A lone tyrosine, the only aromatic residue in the site considered here, sits among aliphatic and charged side chains on the metal-independent phosphoserine phosphatase (IPSP) of Arabidopsis thaliana.

The target sequence is: MGHEWIDAEREFKWSEDVKVESEVTEIVLVRHGETTWNAAGRIQGQIESDLNEVGLKQAVAIAERLGKEERPVAVYSSDLKRAKDTALMIAKTCFCPEVIEVPDLKERHVGSLQGLYWKEGAEKEPEAYSAFFSSQNDLEIPGGGESFDQLADRSMDALEQIAKKHKGERVIVVTHGGVLRAIYLRITQASSAGKLLNASVNVVHLRDQKWIIDSWSDVSHLSSVGFLQRGFDGDAKP

The binder is a nanobody, which starts as: EVQLVESGGGVVQPGGSLRLSCAASGFTFSDYALYWYRQAAGIERELIARIYRGGSTNYVDSVKGRFTISRDNSENTMYLQMNSLRAEDTGLYYCAKERYRVYDSSGHTLEYFDYWGQGTLVTVSS

Structure prediction before any mutation:
Amino acid sequence: MGHEWIDAEREFKWSEDVKVESEVTEIVLVRHGETTWNAAGRIQGQIESDLNEVGLKQAVAIAERLGKEERPVAVYSSDLKRAKDTALMIAKTCFCPEVIEVPDLKERHVGSLQGLYWKEGAEKEPEAYSAFFSSQNDLEIPGGGESFDQLADRSMDALEQIAKKHKGERVIVVTHGGVLRAIYLRITQASSAGKLLNASVNVVHLRDQKWIIDSWSDVSHLSSVGFLQRGFDGDAKP
Amino acid sequence: EVQLVESGGGVVQPGGSLRLSCAASGFTFSDYALYWYRQAAGIERELIARIYRGGSTNYVDSVKGRFTISRDNSENTMYLQMNSLRAEDTGLYYCAKERYRVYDSSGHTLEYFDYWGQGTLVTVSS
């Protein structure tokens, strides 16, 4: 366990038998547990907010679910605390000794909307609010915010790099609603990713260089803990 | 072996321009997002620009509109065009491939691994 260096390229050889059985790479995408700002209806973006009591219980519930499934070979998270804390709970329960931080999995920077309550965005920052909901994918949100294309490019790049390191393996990736939406839309070319619920499990497969959605927005592990039914978070649009 | 070599730094007057290059080898260049960092004296390295595989770019506010990151995948080279330079832009400029940070399951930082060049010095002075 000790001090392992993570290289961009893996150092070990794969057996031919593993290669045949493991043509499918499985990435279990998890949206972090509920935060104090989620519950308050505040827009986080890249502003830090802690998991609240419900969010901690959600992290336990998802960790217990994933601990009963096939053991992942690695746990990845964004560099935002709410994602890292969720990932640490999962890693502990799944007996993964390490969590690998990937900065490009952080939530969308939503510019001058960050810190506002969702309900007040249109009044207080009308230009940023309009840009956030715009269908123009290259439009940056005022106040240093990212366009959809910037978010989606970095999200897919991060996903592709993780998959490249784990051909035929199962990994867990803890990230954010905006990132999940971008991944879904880039894989499916759909017009909507649906509700992206806190502590949801979203499974994608890579087979023969094609991404497939295996399941999306699964909250079956949260029946006793609960979750925000709105499906909107402070990090992403309705 | 992964290598990143920066060049193009130098001394320039305020308002001037420089073009930095980052020559890369030892990996499939087109598969990676690439980054420019800078480090002024007494300050931690700061990310200033990034370019993704899909071509999207992102900049910190202090350089947006003045700096342009680009890449040439056929030449395995990334560039930073720096215009309207200011004294505050003085520093050592690094290109980077990717960054990972690793924590144990208790949240203690174990280590991180970054690929950096050696840096190229940019001095903006009257």

The structures, and the direction of every change in binding, come from computation and have not been checked by experiment. The starting design, our first running best, cannot be placed on the target with confidence.

## Mutant 1: S105L

S105L, in the binder's CDR3, leaves the prediction as poor as before. Neither serine nor the more hydrophobic leucine gives a reliable complex, so there are no contacts to compare, and we keep the starting design.

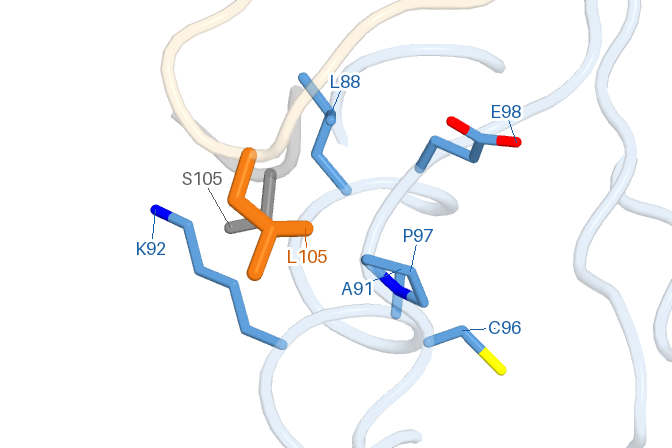
S105L, with the old side chain gray, the new one orange, and target residues including Leu88, Lys92 and Pro97 blue. Each close-up shows one of several predicted models, with close polar atoms joined by dashes; the text follows the consensus of the predictions, so the two can differ.

## Mutant 2: Y112V

Y112V, further along CDR3, also makes no predicted difference. Trading the aromatic ring for a small branched side chain leaves the binder's position just as uncertain, and the mutation is dropped.

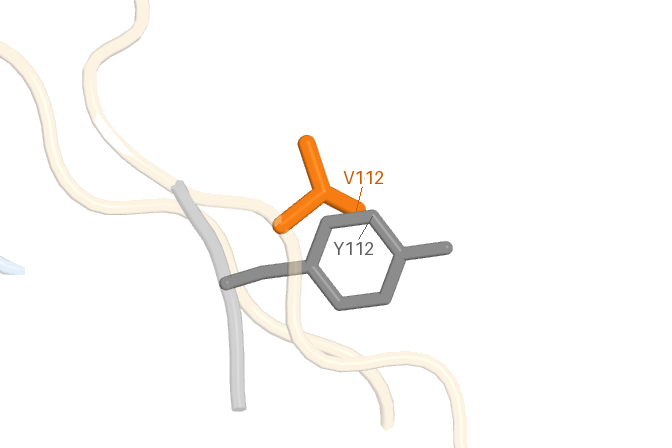
Y112V, with no target residue near enough to draw.

## Mutant 3: R99S

With R99S in CDR3, the predicted effect is positive. A defined complex appears, in which binder Ser99 grazes target Glu101 and Pro103. Serine contributes so little contact that the gain probably comes from removing a long, charged side chain that fits badly here. This becomes the running best.

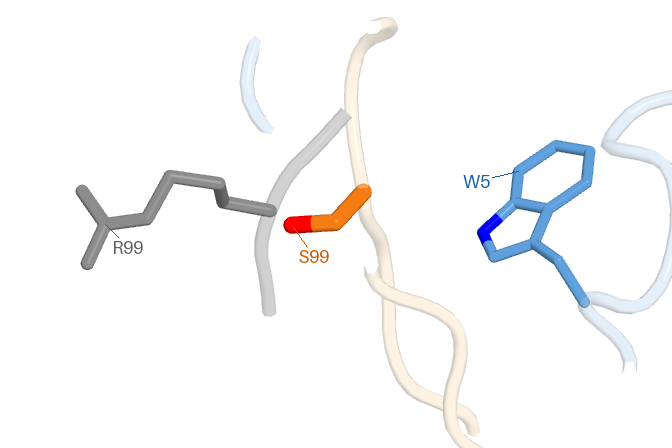
R99S and target Trp5, with the old binder overlaid on the new pose.

## Mutant 4: S99R/Y112K

S99R/Y112K is disfavored by the calculation. The defined complex is lost, along with binder Ser99's light contacts. Binder Tyr112 has no consistent partner in the running best, so the returning arginine is the likelier cause, though the pair does not separate them.

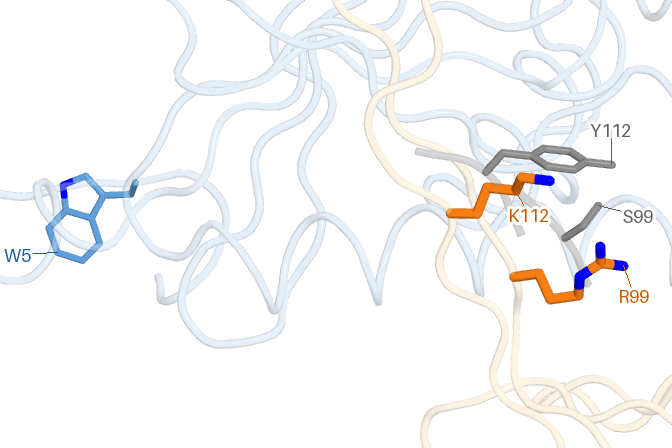
S99R/Y112K, shown with target Trp5.

## Mutant 5: R50S/E98R

R50S/E98R is expected to hurt badly. In the running best, CDR2's Arg50 lies near target Lys106, while CDR3's Glu98 rests against target Pro103, close to target Asp104. Relieving these like-charge pairings sounds helpful, yet the mutant has no dependable placement. Arginine may fit poorly at position 98, but either mutation could be responsible.

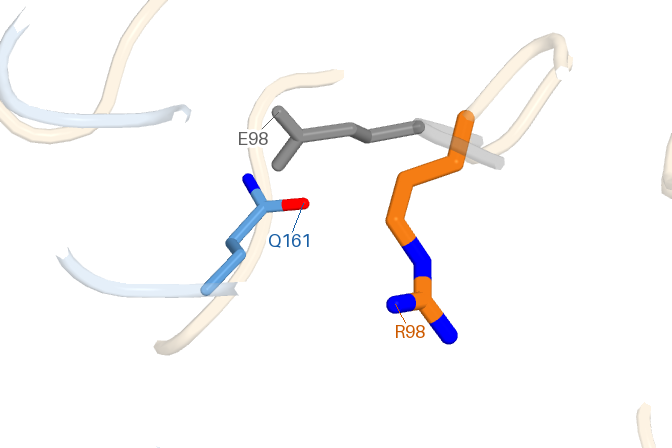
E98R and target Gln161, with the old binder overlaid on the new pose.

## Mutant 6: S99R/L110T/Y112S

The predicted effect of S99R/L110T/Y112S is strongly negative. It restores binder Arg99, removes the ring at 112, and replaces Leu110, which leans on target Glu98, with a shorter polar residue. The complex becomes uncertain, and the blame cannot be divided. The R99S design remains the running best.

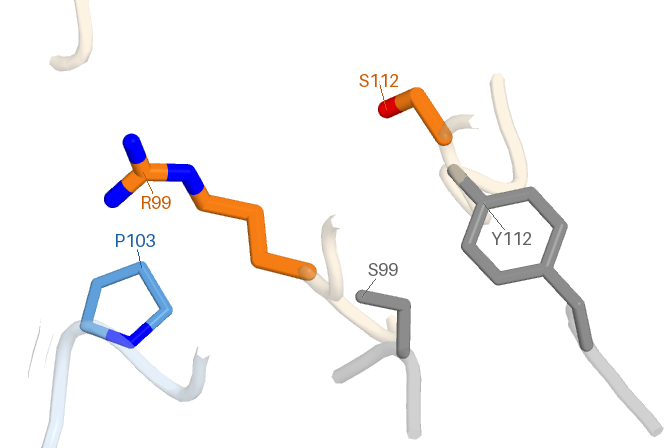
S99R and Y112S with target Pro103, the old binder superposed on the new pose.

## Mutant 7: Y100W/D104N/S105P

With Y100W/D104N/S105P, all in CDR3, the modelled interface improves greatly. The binder shifts: where its Tyr100 lies against target Glu101 and Pro103, Trp100 nestles among target Tyr76 (the lone tyrosine), Ile100, Val102, Gln161, Ile162 and Lys165. The larger indole plausibly suits this partly hydrophobic patch.

Binder Asp104 skims target Leu88 and Pro97, and its replacement only brushes target Glu98. Binder Ser105 contacts target Ala91 and Lys92 and shares a backbone hydrogen bond with Pro97. Proline keeps only a light touch on Pro97, though it may stiffen the loop.

Elsewhere, binder Tyr52 and Asn58 gain hydrogen bonds to target Asp104 and Glu146, respectively, and binder Glu98 escapes the like charge of target Asp104. Binder Tyr103 loses its hydrogen bond to target Glu101, and binder Leu110 its packing. Tryptophan is a tempting explanation, but the gain belongs to the trio, which enters the running best.

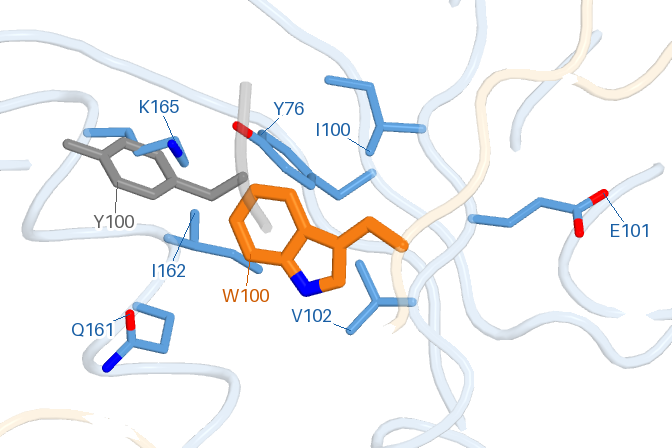
Y100W with target Tyr76, Ile100, Val102, Ile162 and Lys165, the old binder overlaid on the new pose.

## Mutant 8: Y112S

Y112S alone makes the design far less likely to bind, by the model. In the shifted arrangement, binder Tyr112 lies against target Lys165, and with serine no reliable complex forms. Serine may be too short to supply that packing or to support the loop. Tyrosine stays.

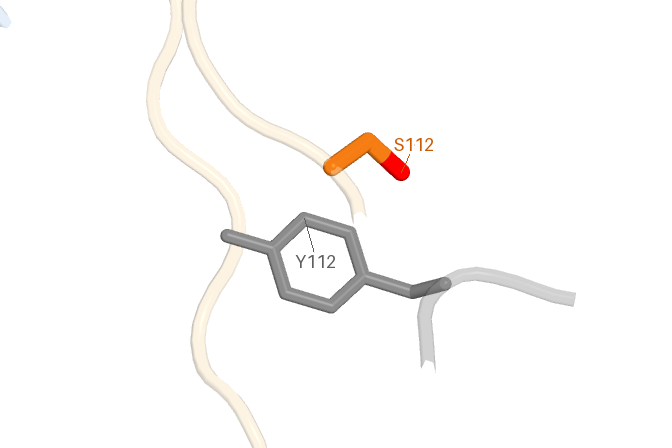
Y112S, with the old binder superposed on the new pose and no target residue within drawing range.

## Mutant 9: V102I

V102I, in CDR3, is about neutral in the calculation. Both side chains rest on target Glu98, so the extra carbon seems to add little. Binder Tyr32 gains a hydrogen bond to target Lys164, while binder Arg50 exchanges one like-charged neighbor, target Lys106, for another, Arg154. We keep valine.

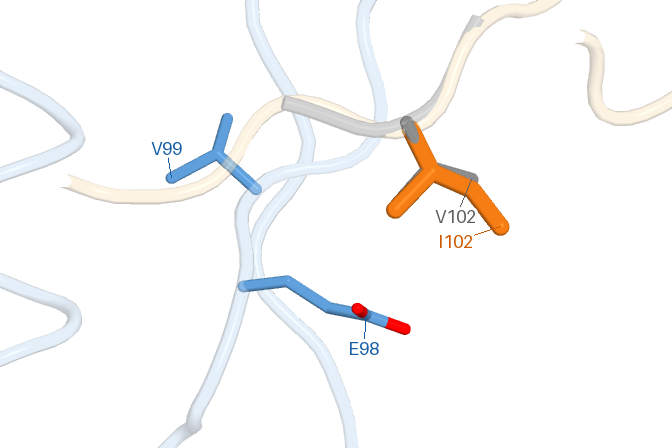
V102I beside target Glu98 and Val99.

## Mutant 10: S99R/P105S

With S99R/P105S, the modelled interface deteriorates. Binder Ser99 sits against target Pro103, whereas arginine, despite its size, only grazes that residue and Glu101. Contacts at binder position 105 stay light. Binder Tyr52 loses its hold on target Asp104 and Asp157, and binder Glu98 again approaches target Asp104, suggesting that a disturbance in CDR3 spreads to CDR2. Neither mutation is kept.

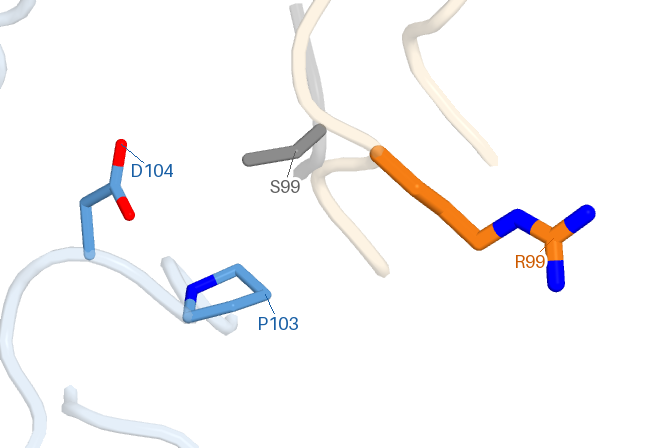
S99R beside target Pro103 and Asp104.

## Mutant 11: N104D/P105E/Y112S

The calculation strongly disfavors N104D/P105E/Y112S. Acidic side chains replace residues that brush target Glu98 and Pro97, and the binder no longer settles convincingly. Repulsion is possible, but Y112S has this effect by itself, so we learn little about the other mutations.

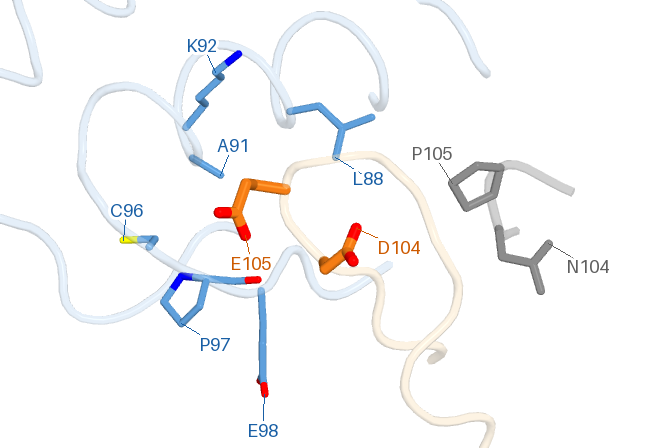
P105E and N104D with target Lys92, Pro97 and Glu98, the old binder overlaid on the new pose.

## Mutant 12: S99K/N104D/P105S

S99K/N104D/P105S has a large negative predicted effect. No trustworthy complex remains. Lysine replaces the small serine that fits against target Pro103, echoing the arginine mutants, although losing the binder's proline may matter too. Mutant 7 is still the running best.

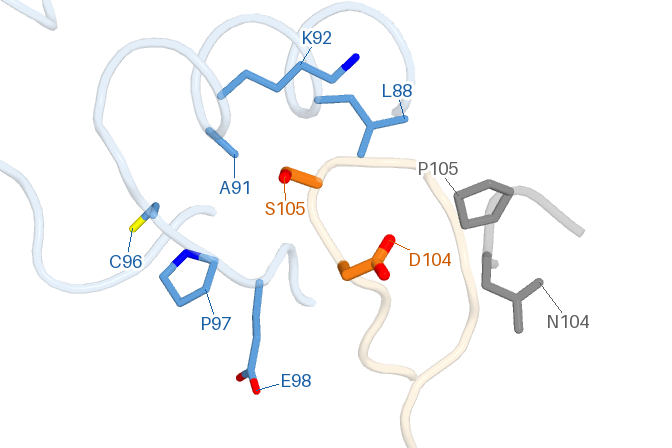
P105S and N104D with target Leu88, Lys92 and Pro97, the old binder superposed on the new pose.

## Mutant 13: R50S/N104D/Y112K

R50S/N104D/Y112K is favored by the calculation. Removing binder Arg50 sacrifices a salt bridge to target Asp104 but takes a positive charge away from target Lys106. Binder Tyr112's contact with target Lys165 also goes, and neither Ser50 nor Lys112 finds a steady partner. Binder residue 104 moves its light touch from target Glu98 to Leu88 and Pro97.

Binder Tyr103 now packs against target Val99, and binder Pro105 against target Pro97, while binder Ser99 eases off target Pro103. Better seating of the loop may outweigh the losses, but no single mutation can take the credit. The contacts do not explain why position 112 tolerates lysine here but not serine earlier. All three mutations join the running best.

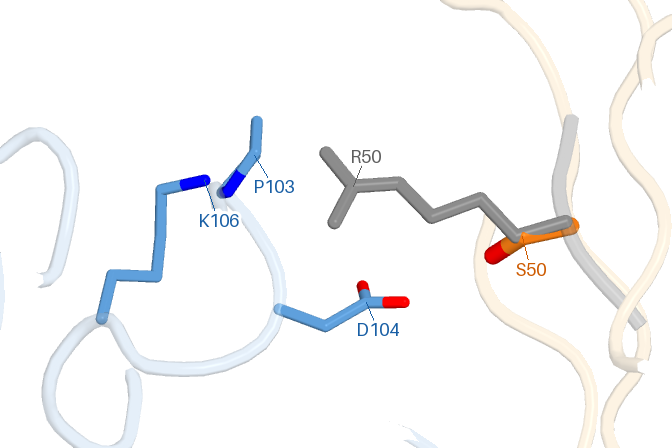
R50S with target Pro103, Asp104 and Lys106.

## Mutant 14: S50R/P105S/K112Y

S50R/P105S/K112Y is expected to hurt severely. The binder's placement becomes unreliable. Of the replaced residues, only Pro105 has steady contacts, with target Lys92 and Pro97. Since binder Arg50 and Tyr112 are both accommodated in mutant 7, suspicion falls on the lost proline, though it is not tested alone.

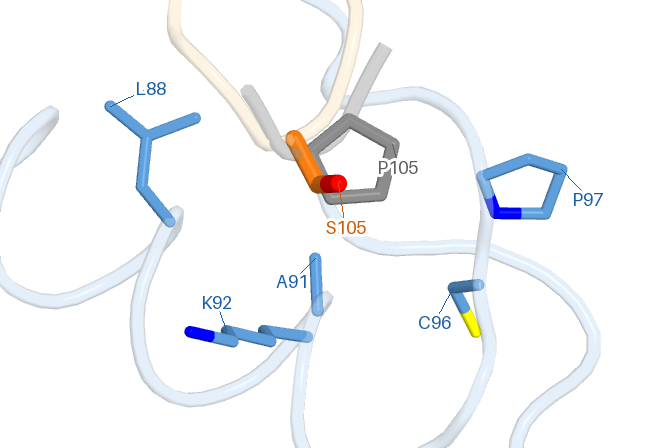
P105S with target Leu88, Ala91, Lys92, Cys96 and Pro97.

## The resulting design

The overall best is mutant 13, which carries R50S/R99S/Y100W/S105P/Y112K relative to the start. By the model it is far more likely to bind than the starting design, though confidence in its interface is only moderate.

Its sequence is: EVQLVESGGGVVQPGGSLRLSCAASGFTFSDYALYWYRQAAGIERELIASIYRGGSTNYVDSVKGRFTISRDNSENTMYLQMNSLRAEDTGLYYCAKESWRVYDPSGHTLEKFDYWGQGTLVTVSS

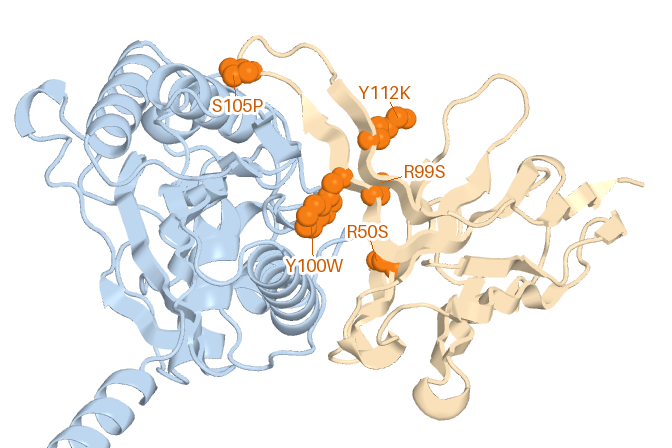
The final complex, with the target pale blue, the binder pale orange, and side chains that differ from the start as orange spheres.

## What this target wants

The predictions favor a CDR3 that runs along the target's strand, with binder Arg101 and Tyr103 making backbone hydrogen bonds to target Glu101 and Val99, respectively. On one side, a large aromatic at binder position 100 occupies the patch around target Tyr76. On the other, proline at 105 meets target Lys92 and Pro97. These two arrive together, so their separate worth is inferred. Between them, binder position 102 accepts valine or isoleucine.

Polar residues carry the rest of the modelled interface, although the following go unmutated. Binder Tyr35 and Tyr52 hydrogen-bond to target Asp104, binder Ser56 to target Asp153, and binder Asn58 to target Glu146. Binder Arg53 and Lys64 form salt bridges with target Asp157 and Glu140, respectively. Binder Glu98, changed only in a disfavored pair, supplies the opposite charge to target Lys165.

The clearest predicted preference is for small serine at binder position 99, since every mutant that puts arginine or lysine there fares worse. The calculation also disfavors serine at 112 and every combination that removes Pro105. Serine at 50 and lysine at 112 appear in both favored and disfavored mutants, so they are best judged together with the mutations that accompany them.